The starting design is an 81-residue minibinder that lays four strands and a loop across the helices of its target, a manganese transport regulator from Eubacteriales. Every structure and binding outcome described here is computed, not measured.

Target: MLTYAQKKYLFAIYRLGMNGPVISSSDVSRLVGVSKASTVKMTQRLSDEGYILKEPYGKISLTESGIKAASSLFTSSVILCDFLHKQVGIDQQEADQDAVKIVAQVSEKSVEKLVKFALGDAVNA

Starting design: SIKRVRAGDYVAFYRYPEEVKDPFYRQVAIAVMEDGEIVREFAVPYEEFRKAVEEVKKEYGIEDEREAIKQALKELVELYQ

Predicted complex (target, then binder):
Amino acid sequence: MLTYAQKKYLFAIYRLGMNGPVISSSDVSRLVGVSKASTVKMTQRLSDEGYILKEPYGKISLTESGIKAASSLFTSSVILCDFLHKQVGIDQQEADQDAVKIVAQVSEKSVEKLVKFALGDAVNA
Amino acid sequence: SIKRVRAGDYVAFYRYPEEVKDPFYRQVAIAVMEDGEIVREFAVPYEEFRKAVEEVKKEYGIEDEREAIKQALKELVELYQ
């Protein structure tokens, strides 16, 4: 089964794929904040398990299973983005970038507590 | 920008589709809340979400977009149990 660390990689690939057609191991490594070597090993494992496709010229994309596996972190990122922008008052593009960094690099427990806080304000509004 | 829609304990978050170039990455994040915590979450393709909204409009005779979205959200949560 997927670890939280593996889900962070899938989320990073998802987020990079939203913004453009070309996703490389280097882009993933930078977003997750880990070494290129660790990224290459992890993306190979995720590919072997059917969560991503490795294509010519180093291109990476998600499979349908990969999208589903990333859903909880995708959900966390959009909740935090909305909170940072609408309630904290951070500019939309910056809020998006910050939410992505938080989800991709911050601990599971901290992300969960932040999301709970953000939803608590949103639910009553 | 992110759109947020709430139907009781169900909340949906999504980007406008024109902000996501590849349709494959157009997803609607759906969270089921209990006591301020997410107890379930899942994502559906944006296209599936829109189909559910249009079906609700036809089936229930709902003209208001926001009300149709709220009803579609309830049905999607039931479907994805």
């Amino acid at each position: 089964m997927l670890t939280y660390a593996q889900k962070k990689y899938l989320f990073a690939i998802y987020r990079l794929g939203m913004n453009g057609p070309v996703i490389s191991s280097s882009d993933v490594s930078r977003l997750v904040g880990v070494s290129k070597a660790s990224t290459v090993k992890m993306t190979q494992r995720l590919s072997d398990e059917g969560y991503i496709l490795k294509e010519p010229y180093g291109k990476i994309s998600l499979t349908e299973s990969g999208i589903k596996a990333a859903s909880s972190l995708f959900t966390s990122s959009v909740i935090l983005c909305d909170f940072l922008h609408k309630q904290v008052g951070i500019d939309q593009q910056e809020a998006d970038q910050d939410a992505v960094k938080i989800v991709a690099q911050v601990s599971e427990k901290s992300v969960e507590k932040l999301v709970k806080f953000a939803l608590g304000d949103a639910v009553n509004a | 920008s992110i759109k947020r829609v709430r139907a009781g304990d169900y909340v949906a978050f999504y980007r406008y589709p024109e902000e996501v170039k590849d349709p494959f990455y157009r997803q609607v994040a759906i969270a089921v809340m209990e006591d301020g915590e997410i107890v379930r979450e899942f994502a559906v393709p944006y296209e599936e979400f829109r189909k559910a909204v249009e079906e609700v409009k036809k089936e229930y005779g709902i003209e208001d977009e926001r009300e149709a979205i709220k009803q579609a959200l309830k049905e999607l949560v039931e479907l994805y149990q």

The binder's strands cover a largely hydrophobic patch around target Phe74, Val78 and Leu119, while its loop reaches target Tyr14 and Ile67. Each step mutates the template, meaning the best design so far.

## Step 1: Ile2 and Lys21

Isoleucine 2 goes to alanine and lysine 21 to methionine. Ile2 rests on target Val78 and Cys81, its backbone hydrogen-bonded to Lys86; Lys21 grazes target Met18. The pair is predicted to be very harmful. No reliable pose emerges, so lost packing is only a guess.

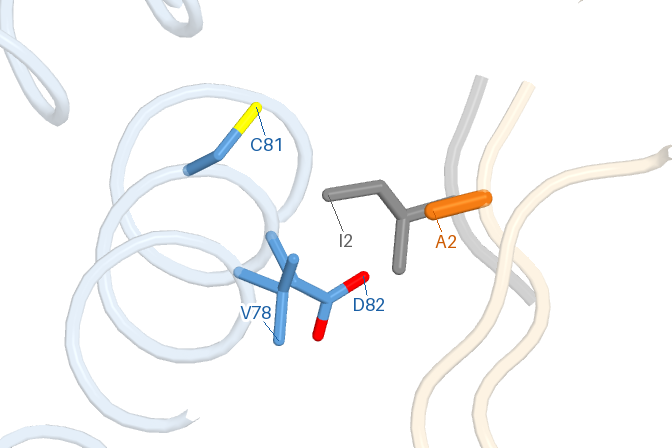
Isoleucine 2 (gray) to alanine (orange), overlaid on the template's pose, with target Val78, Cys81 and Asp82 (blue). Dashes in these pictures mark polar contacts in a single prediction; only those that persist from model to model count as bonds in the text.

## Step 2: Ile2 and Glu37

Isoleucine 2 changes to leucine, and glutamate 37, salt-bridged to target Lys116, to arginine. The predicted harm is large, and the binder's placement uncertain. Leucine's different branching or charge repulsion could be responsible.

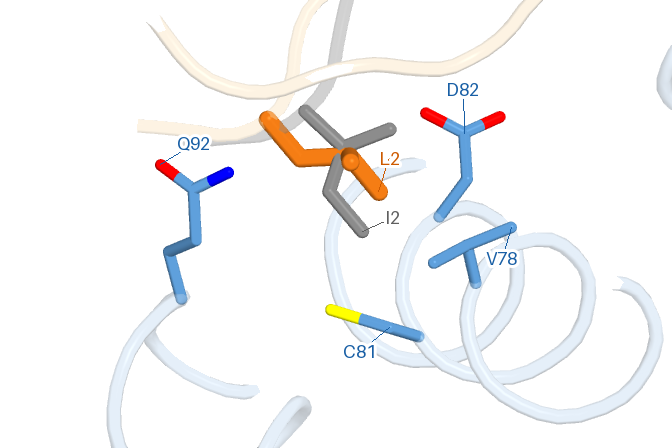
Isoleucine 2 to leucine, near target Val78, Cys81 and Asp82.

## Step 3: Ile2 and Gln27

Isoleucine 2 to phenylalanine accompanies glutamine 27 to valine. Gln27 lies against target Tyr14, Ile67 and Phe74. This too is predicted to be very harmful, with no trustworthy pose to explain why.

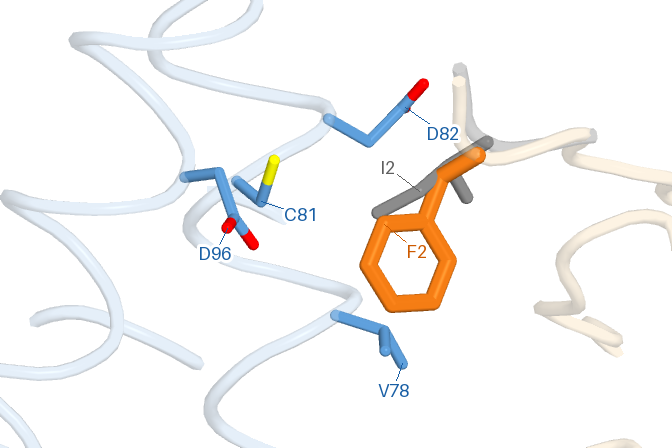
Isoleucine 2 to phenylalanine, overlaid on the template's pose beside target Val78, Cys81 and Asp82.

## Step 4: Ser1 and Ala43

Serine 1, which brushes target Gln92, goes to glutamine, and alanine 43, on target Phe74, to methionine. The mutations are predicted to be harmless but bring no gain, so the template stays. Met43 adds target Ile67 and Ser71, perhaps offset by packing lost at binder Phe13.

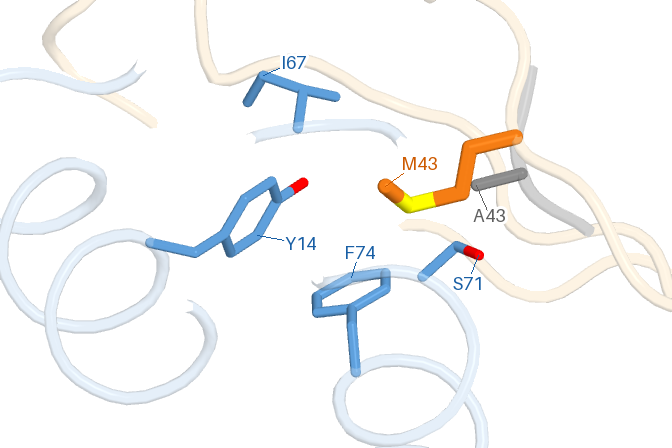
Alanine 43 to methionine, with target Ile67, Ser71 and Phe74.

## Step 5: Tyr25 and Glu41

Tyrosine 25 changes to lysine and glutamate 41 to phenylalanine. Tyr25 covers target Tyr14, Gly17 and Met18; Glu41 meets target Ser72 and Thr75. The combination is predicted to be harmful. Phe41 adds target Val115, but Lys25 keeps only target Met18, suggesting a loosened loop.

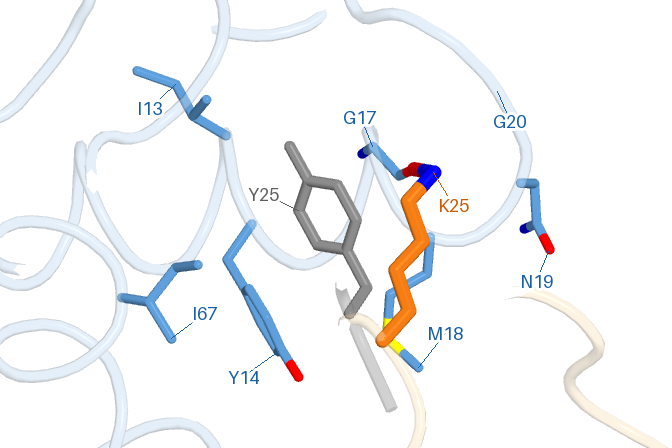
Tyrosine 25 to lysine, near target Tyr14, Gly17 and Met18.

## Step 6: Gly36 and Ala43

Glycine 36, skimming target Lys116, goes to tryptophan, and alanine 43, on target Phe74, to histidine. Harm is predicted. Trp36 reaches target Gly120 and Asn124, and His43 hydrogen-bonds to target Ser71, gains that leave the result unexplained.

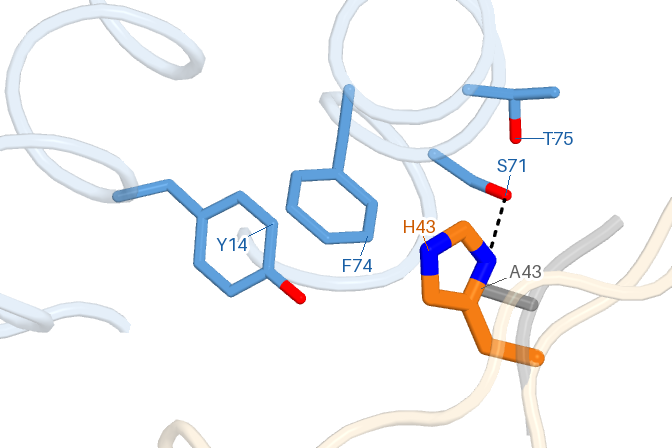
Alanine 43 to histidine, with target Ser71 and Phe74.

## Step 7: Phe24 and Ala29

Phenylalanine 24 to leucine comes with alanine 29 to glycine. Phe24 spans target Leu62, Thr63, Glu64 and Ile67; Ala29 sits on target Phe74 and Thr75. The pair is predicted to be harmful. Leu24 retains only target Ile67, while Gly29 hardly makes contact and may make its strand too flexible.

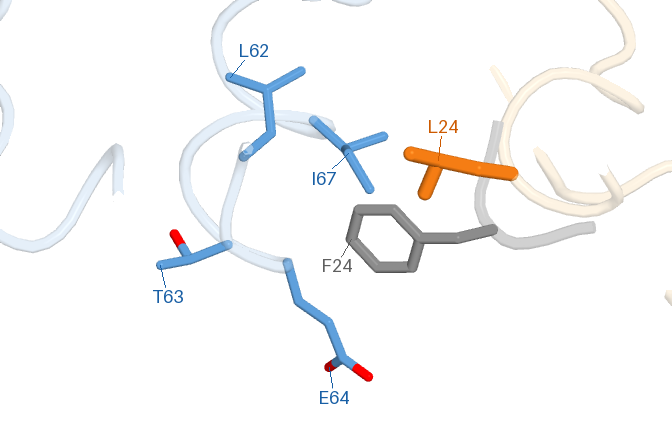
Phenylalanine 24 to leucine, beside target Leu62, Thr63, Glu64 and Ile67.

## Step 8: Ile2 and Phe24

Phenylalanine 24 to leucine returns, now with isoleucine 2 to valine at target Val78 and Cys81. This is predicted to be harmless, leaving the template unchanged. Val2, branched like isoleucine, keeps both partners. Leu24 again holds only target Ile67, which hints that glycine is the larger problem in step 7.

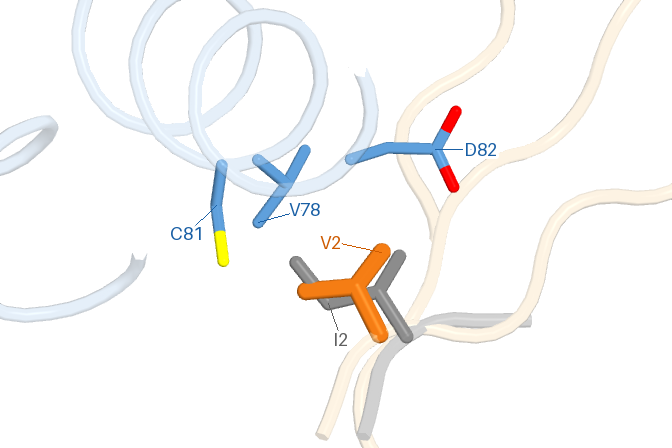
Isoleucine 2 to valine, with target Val78, Cys81 and Asp82.

## Step 9: Tyr25 and Gln27

Tyrosine 25 goes to leucine and glutamine 27 to alanine, replacing residues that both touch target Tyr14. The predicted effect is harmful. The binder shifts, Leu25 loses steady contact, and Ala27 meets target Met18 and Phe74. Together, the original residues probably hold this end in place.

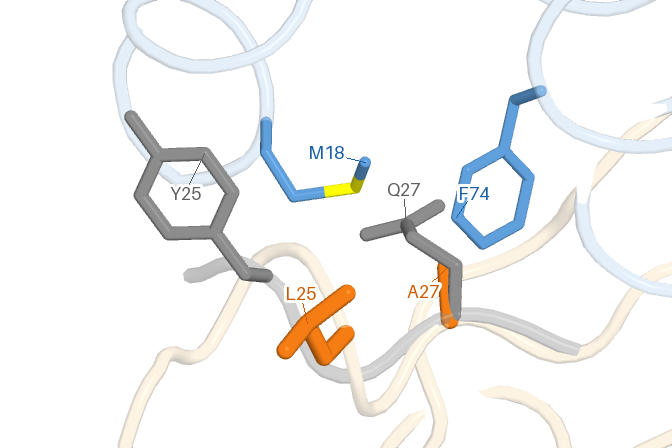
Tyrosine 25 to leucine and glutamine 27 to alanine, with the template overlaid on the new pose near target Met18 and Phe74.

## Step 10: Met33 and Glu37

Methionine 33, against target Leu119, changes to alanine, and glutamate 37, paired with target Lys116, to leucine. The pair is predicted to be neutral and is not kept. Ala33 touches target Val123 and Leu37 disengages, so the salt bridge appears dispensable.

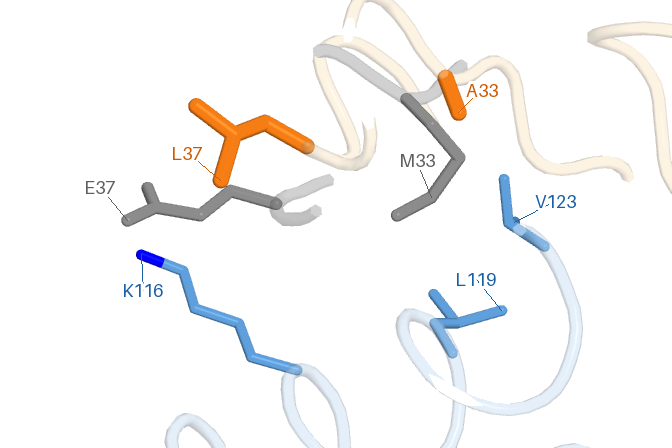
Methionine 33 to alanine and glutamate 37 to leucine, with target Lys116, Leu119 and Val123.

## Step 11: Arg15 and Glu47

Arginine 15 goes to tyrosine and glutamate 47 to serine. Binder Arg15 touches target Met18 and salt-bridges to Asp96, but lies near the target's own Arg15; Glu47, on a helix, makes no steady contact. The mutations are predicted to be helpful, and both enter the template.

Tyr15 hydrogen-bonds to target Asp96 and rests against Met18, Phe74 and Val78, while Ser47 makes no steady contact either. Less repulsion and more packing are plausible reasons, though neither mutation is tested alone.

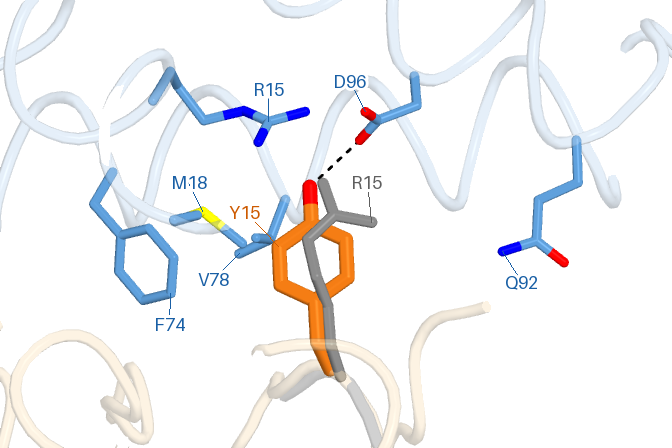
Arginine 15 to tyrosine, among target Arg15, Met18, Phe74, Val78 and Asp96.

## Step 12: Val11 and Glu41

Valine 11, without a steady partner, changes to phenylalanine, and glutamate 41, on target Ser72, to lysine. This is predicted to be very helpful, and both are carried forward.

Phe11 reaches target Leu119 and Val123. Lys41 lies along target Thr75, hydrogen-bonds to Ser76 and forms a salt bridge with Glu112. Burying more hydrophobic surface and matching a negative charge may both contribute.

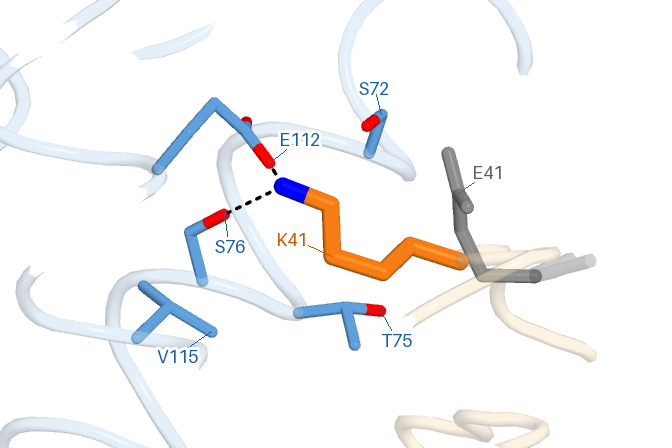
Glutamate 41 to lysine, with target Thr75, Ser76 and Glu112.

## Step 13: Phe11 and Phe13

Phenylalanine 11 reverts to valine, and phenylalanine 13 goes to lysine. Both rings touch target Leu119, and Phe13 also covers target Val78, Ile79 and Asp82. Severe harm is predicted. Lys13 salt-bridges to target Asp82, but binder Arg4 loses that bridge, and Val11 only grazes target Leu119. The exchanged bridge seemingly cannot replace two rings.

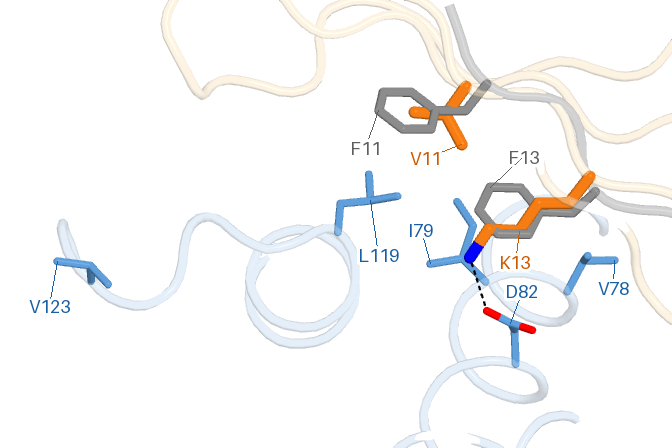
Phenylalanine 13 to lysine and phenylalanine 11 to valine, near target Val78, Asp82 and Leu119.

## Step 14: Val20 and Ala31

Valine 20, on target Met18, changes to tyrosine, and alanine 31, just reaching target Ile79 and Leu119, to valine. The pair is predicted to be harmful. Tyr20 keeps its partner and Val31 packs more fully, but binder Phe11 and Phe13 lose contacts, possibly through crowding.

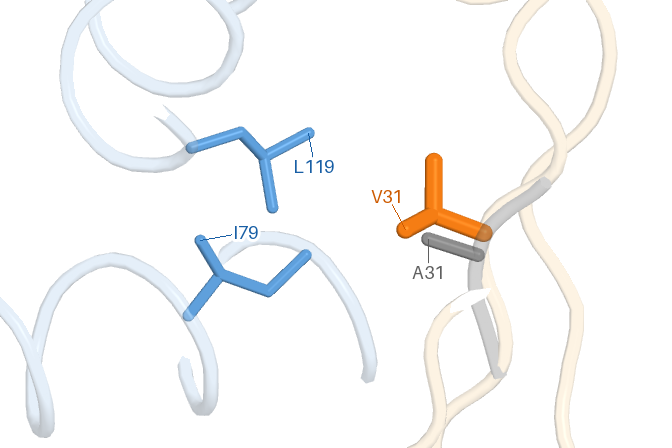
Alanine 31 to valine, with target Ile79 and Leu119.

## Step 15: Phe13 and Tyr25

Phenylalanine 13, over target Val78 and Ile79, goes to leucine, and tyrosine 25, against target Tyr14, to glutamate. The result is predicted to be very harmful. No dependable pose remains, though removing two rings from largely nonpolar sites is a plausible cause.

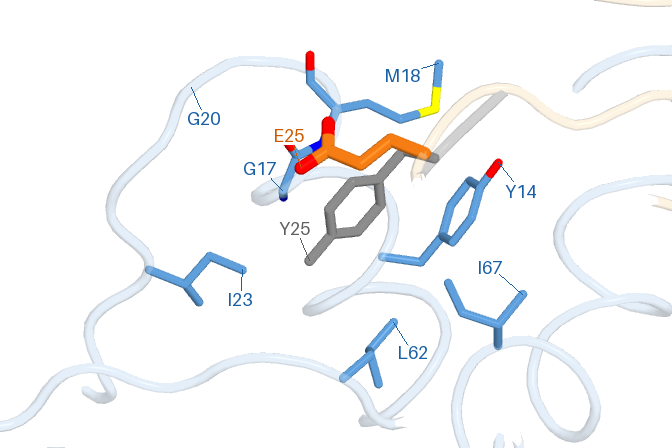
Tyrosine 25 to glutamate, overlaid on the template's pose near target Tyr14, Met18 and Ile67.

## Step 16: Ile2 and Met33

Isoleucine 2, on target Val78, Cys81 and Asp82, changes to tyrosine, and methionine 33, on target Leu119, to valine. The prediction is harmful. Val33 keeps its partner, while Tyr2 hydrogen-bonds to target Asp82 and moves to His85 and Gln92. Leaving the hydrophobic site may outweigh that bond.

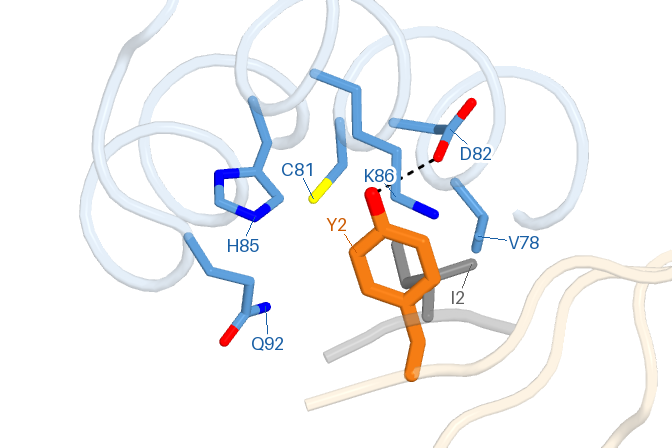
Isoleucine 2 to tyrosine, among target Val78, Cys81, Asp82, His85 and Gln92.

## Step 17: Tyr15 and Tyr25

Tyrosine 15 goes to valine and tyrosine 25 to leucine. Tyr15 hydrogen-bonds to target Arg15 and Asp96; Tyr25 covers target Tyr14, Gly17, Met18 and Ile67. The pair is predicted to be very harmful. Here Leu25 preserves those contacts, whereas Val15 has no steady partner, making it the likelier cause.

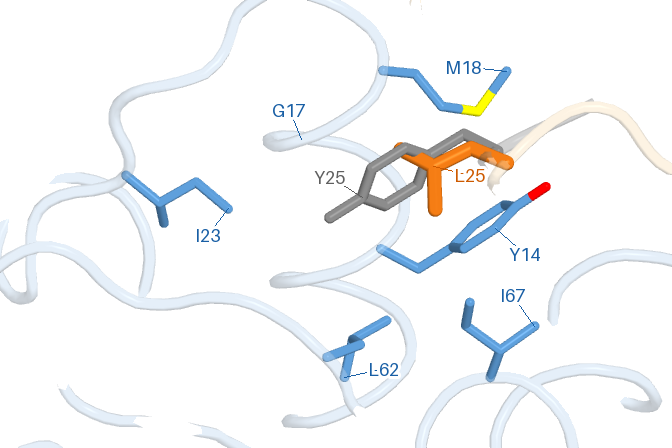
Tyrosine 25 to leucine, with target Tyr14, Gly17, Met18 and Ile67.

## What the target wants

The best design comes from step 12 and carries Phe11, Tyr15, Lys41 and Ser47. It is predicted to be far better than the start, with a confidently modelled interface.

Final design: SIKRVRAGDYFAFYYYPEEVKDPFYRQVAIAVMEDGEIVRKFAVPYSEFRKAVEEVKKEYGIEDEREAIKQALKELVELYQ

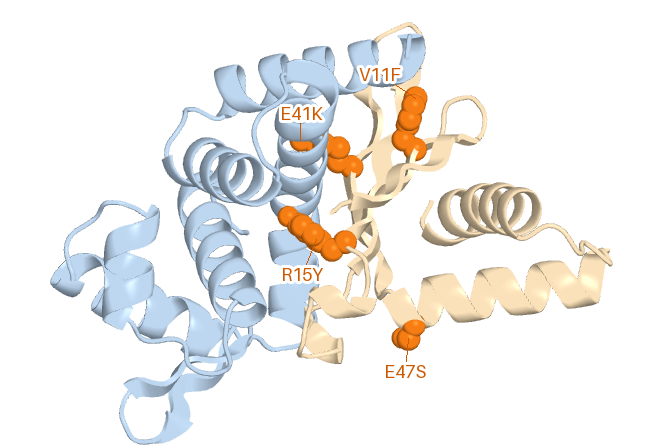
The final complex, with the target pale blue, the binder pale orange and side chains that differ from the start as orange spheres.

The predictions favor aromatic binder residues at 11 and 13, over target Val78, Ile79, Leu119 and Val123. They also favor a tyrosine at 15 that both packs and hydrogen-bonds, and a lysine at 41 facing target Glu112. Binder position 2 suits isoleucine or valine, and Tyr25 and Gln27 appear worth keeping against target Tyr14.

Because mutations come in pairs, these individual preferences are inferences. The predictions argue against replacing the binder's rings at 13 and 25 with charged or smaller residues, shrinking Ala29 or enlarging Ala31, and they give little reward for new contacts that cost the central packing.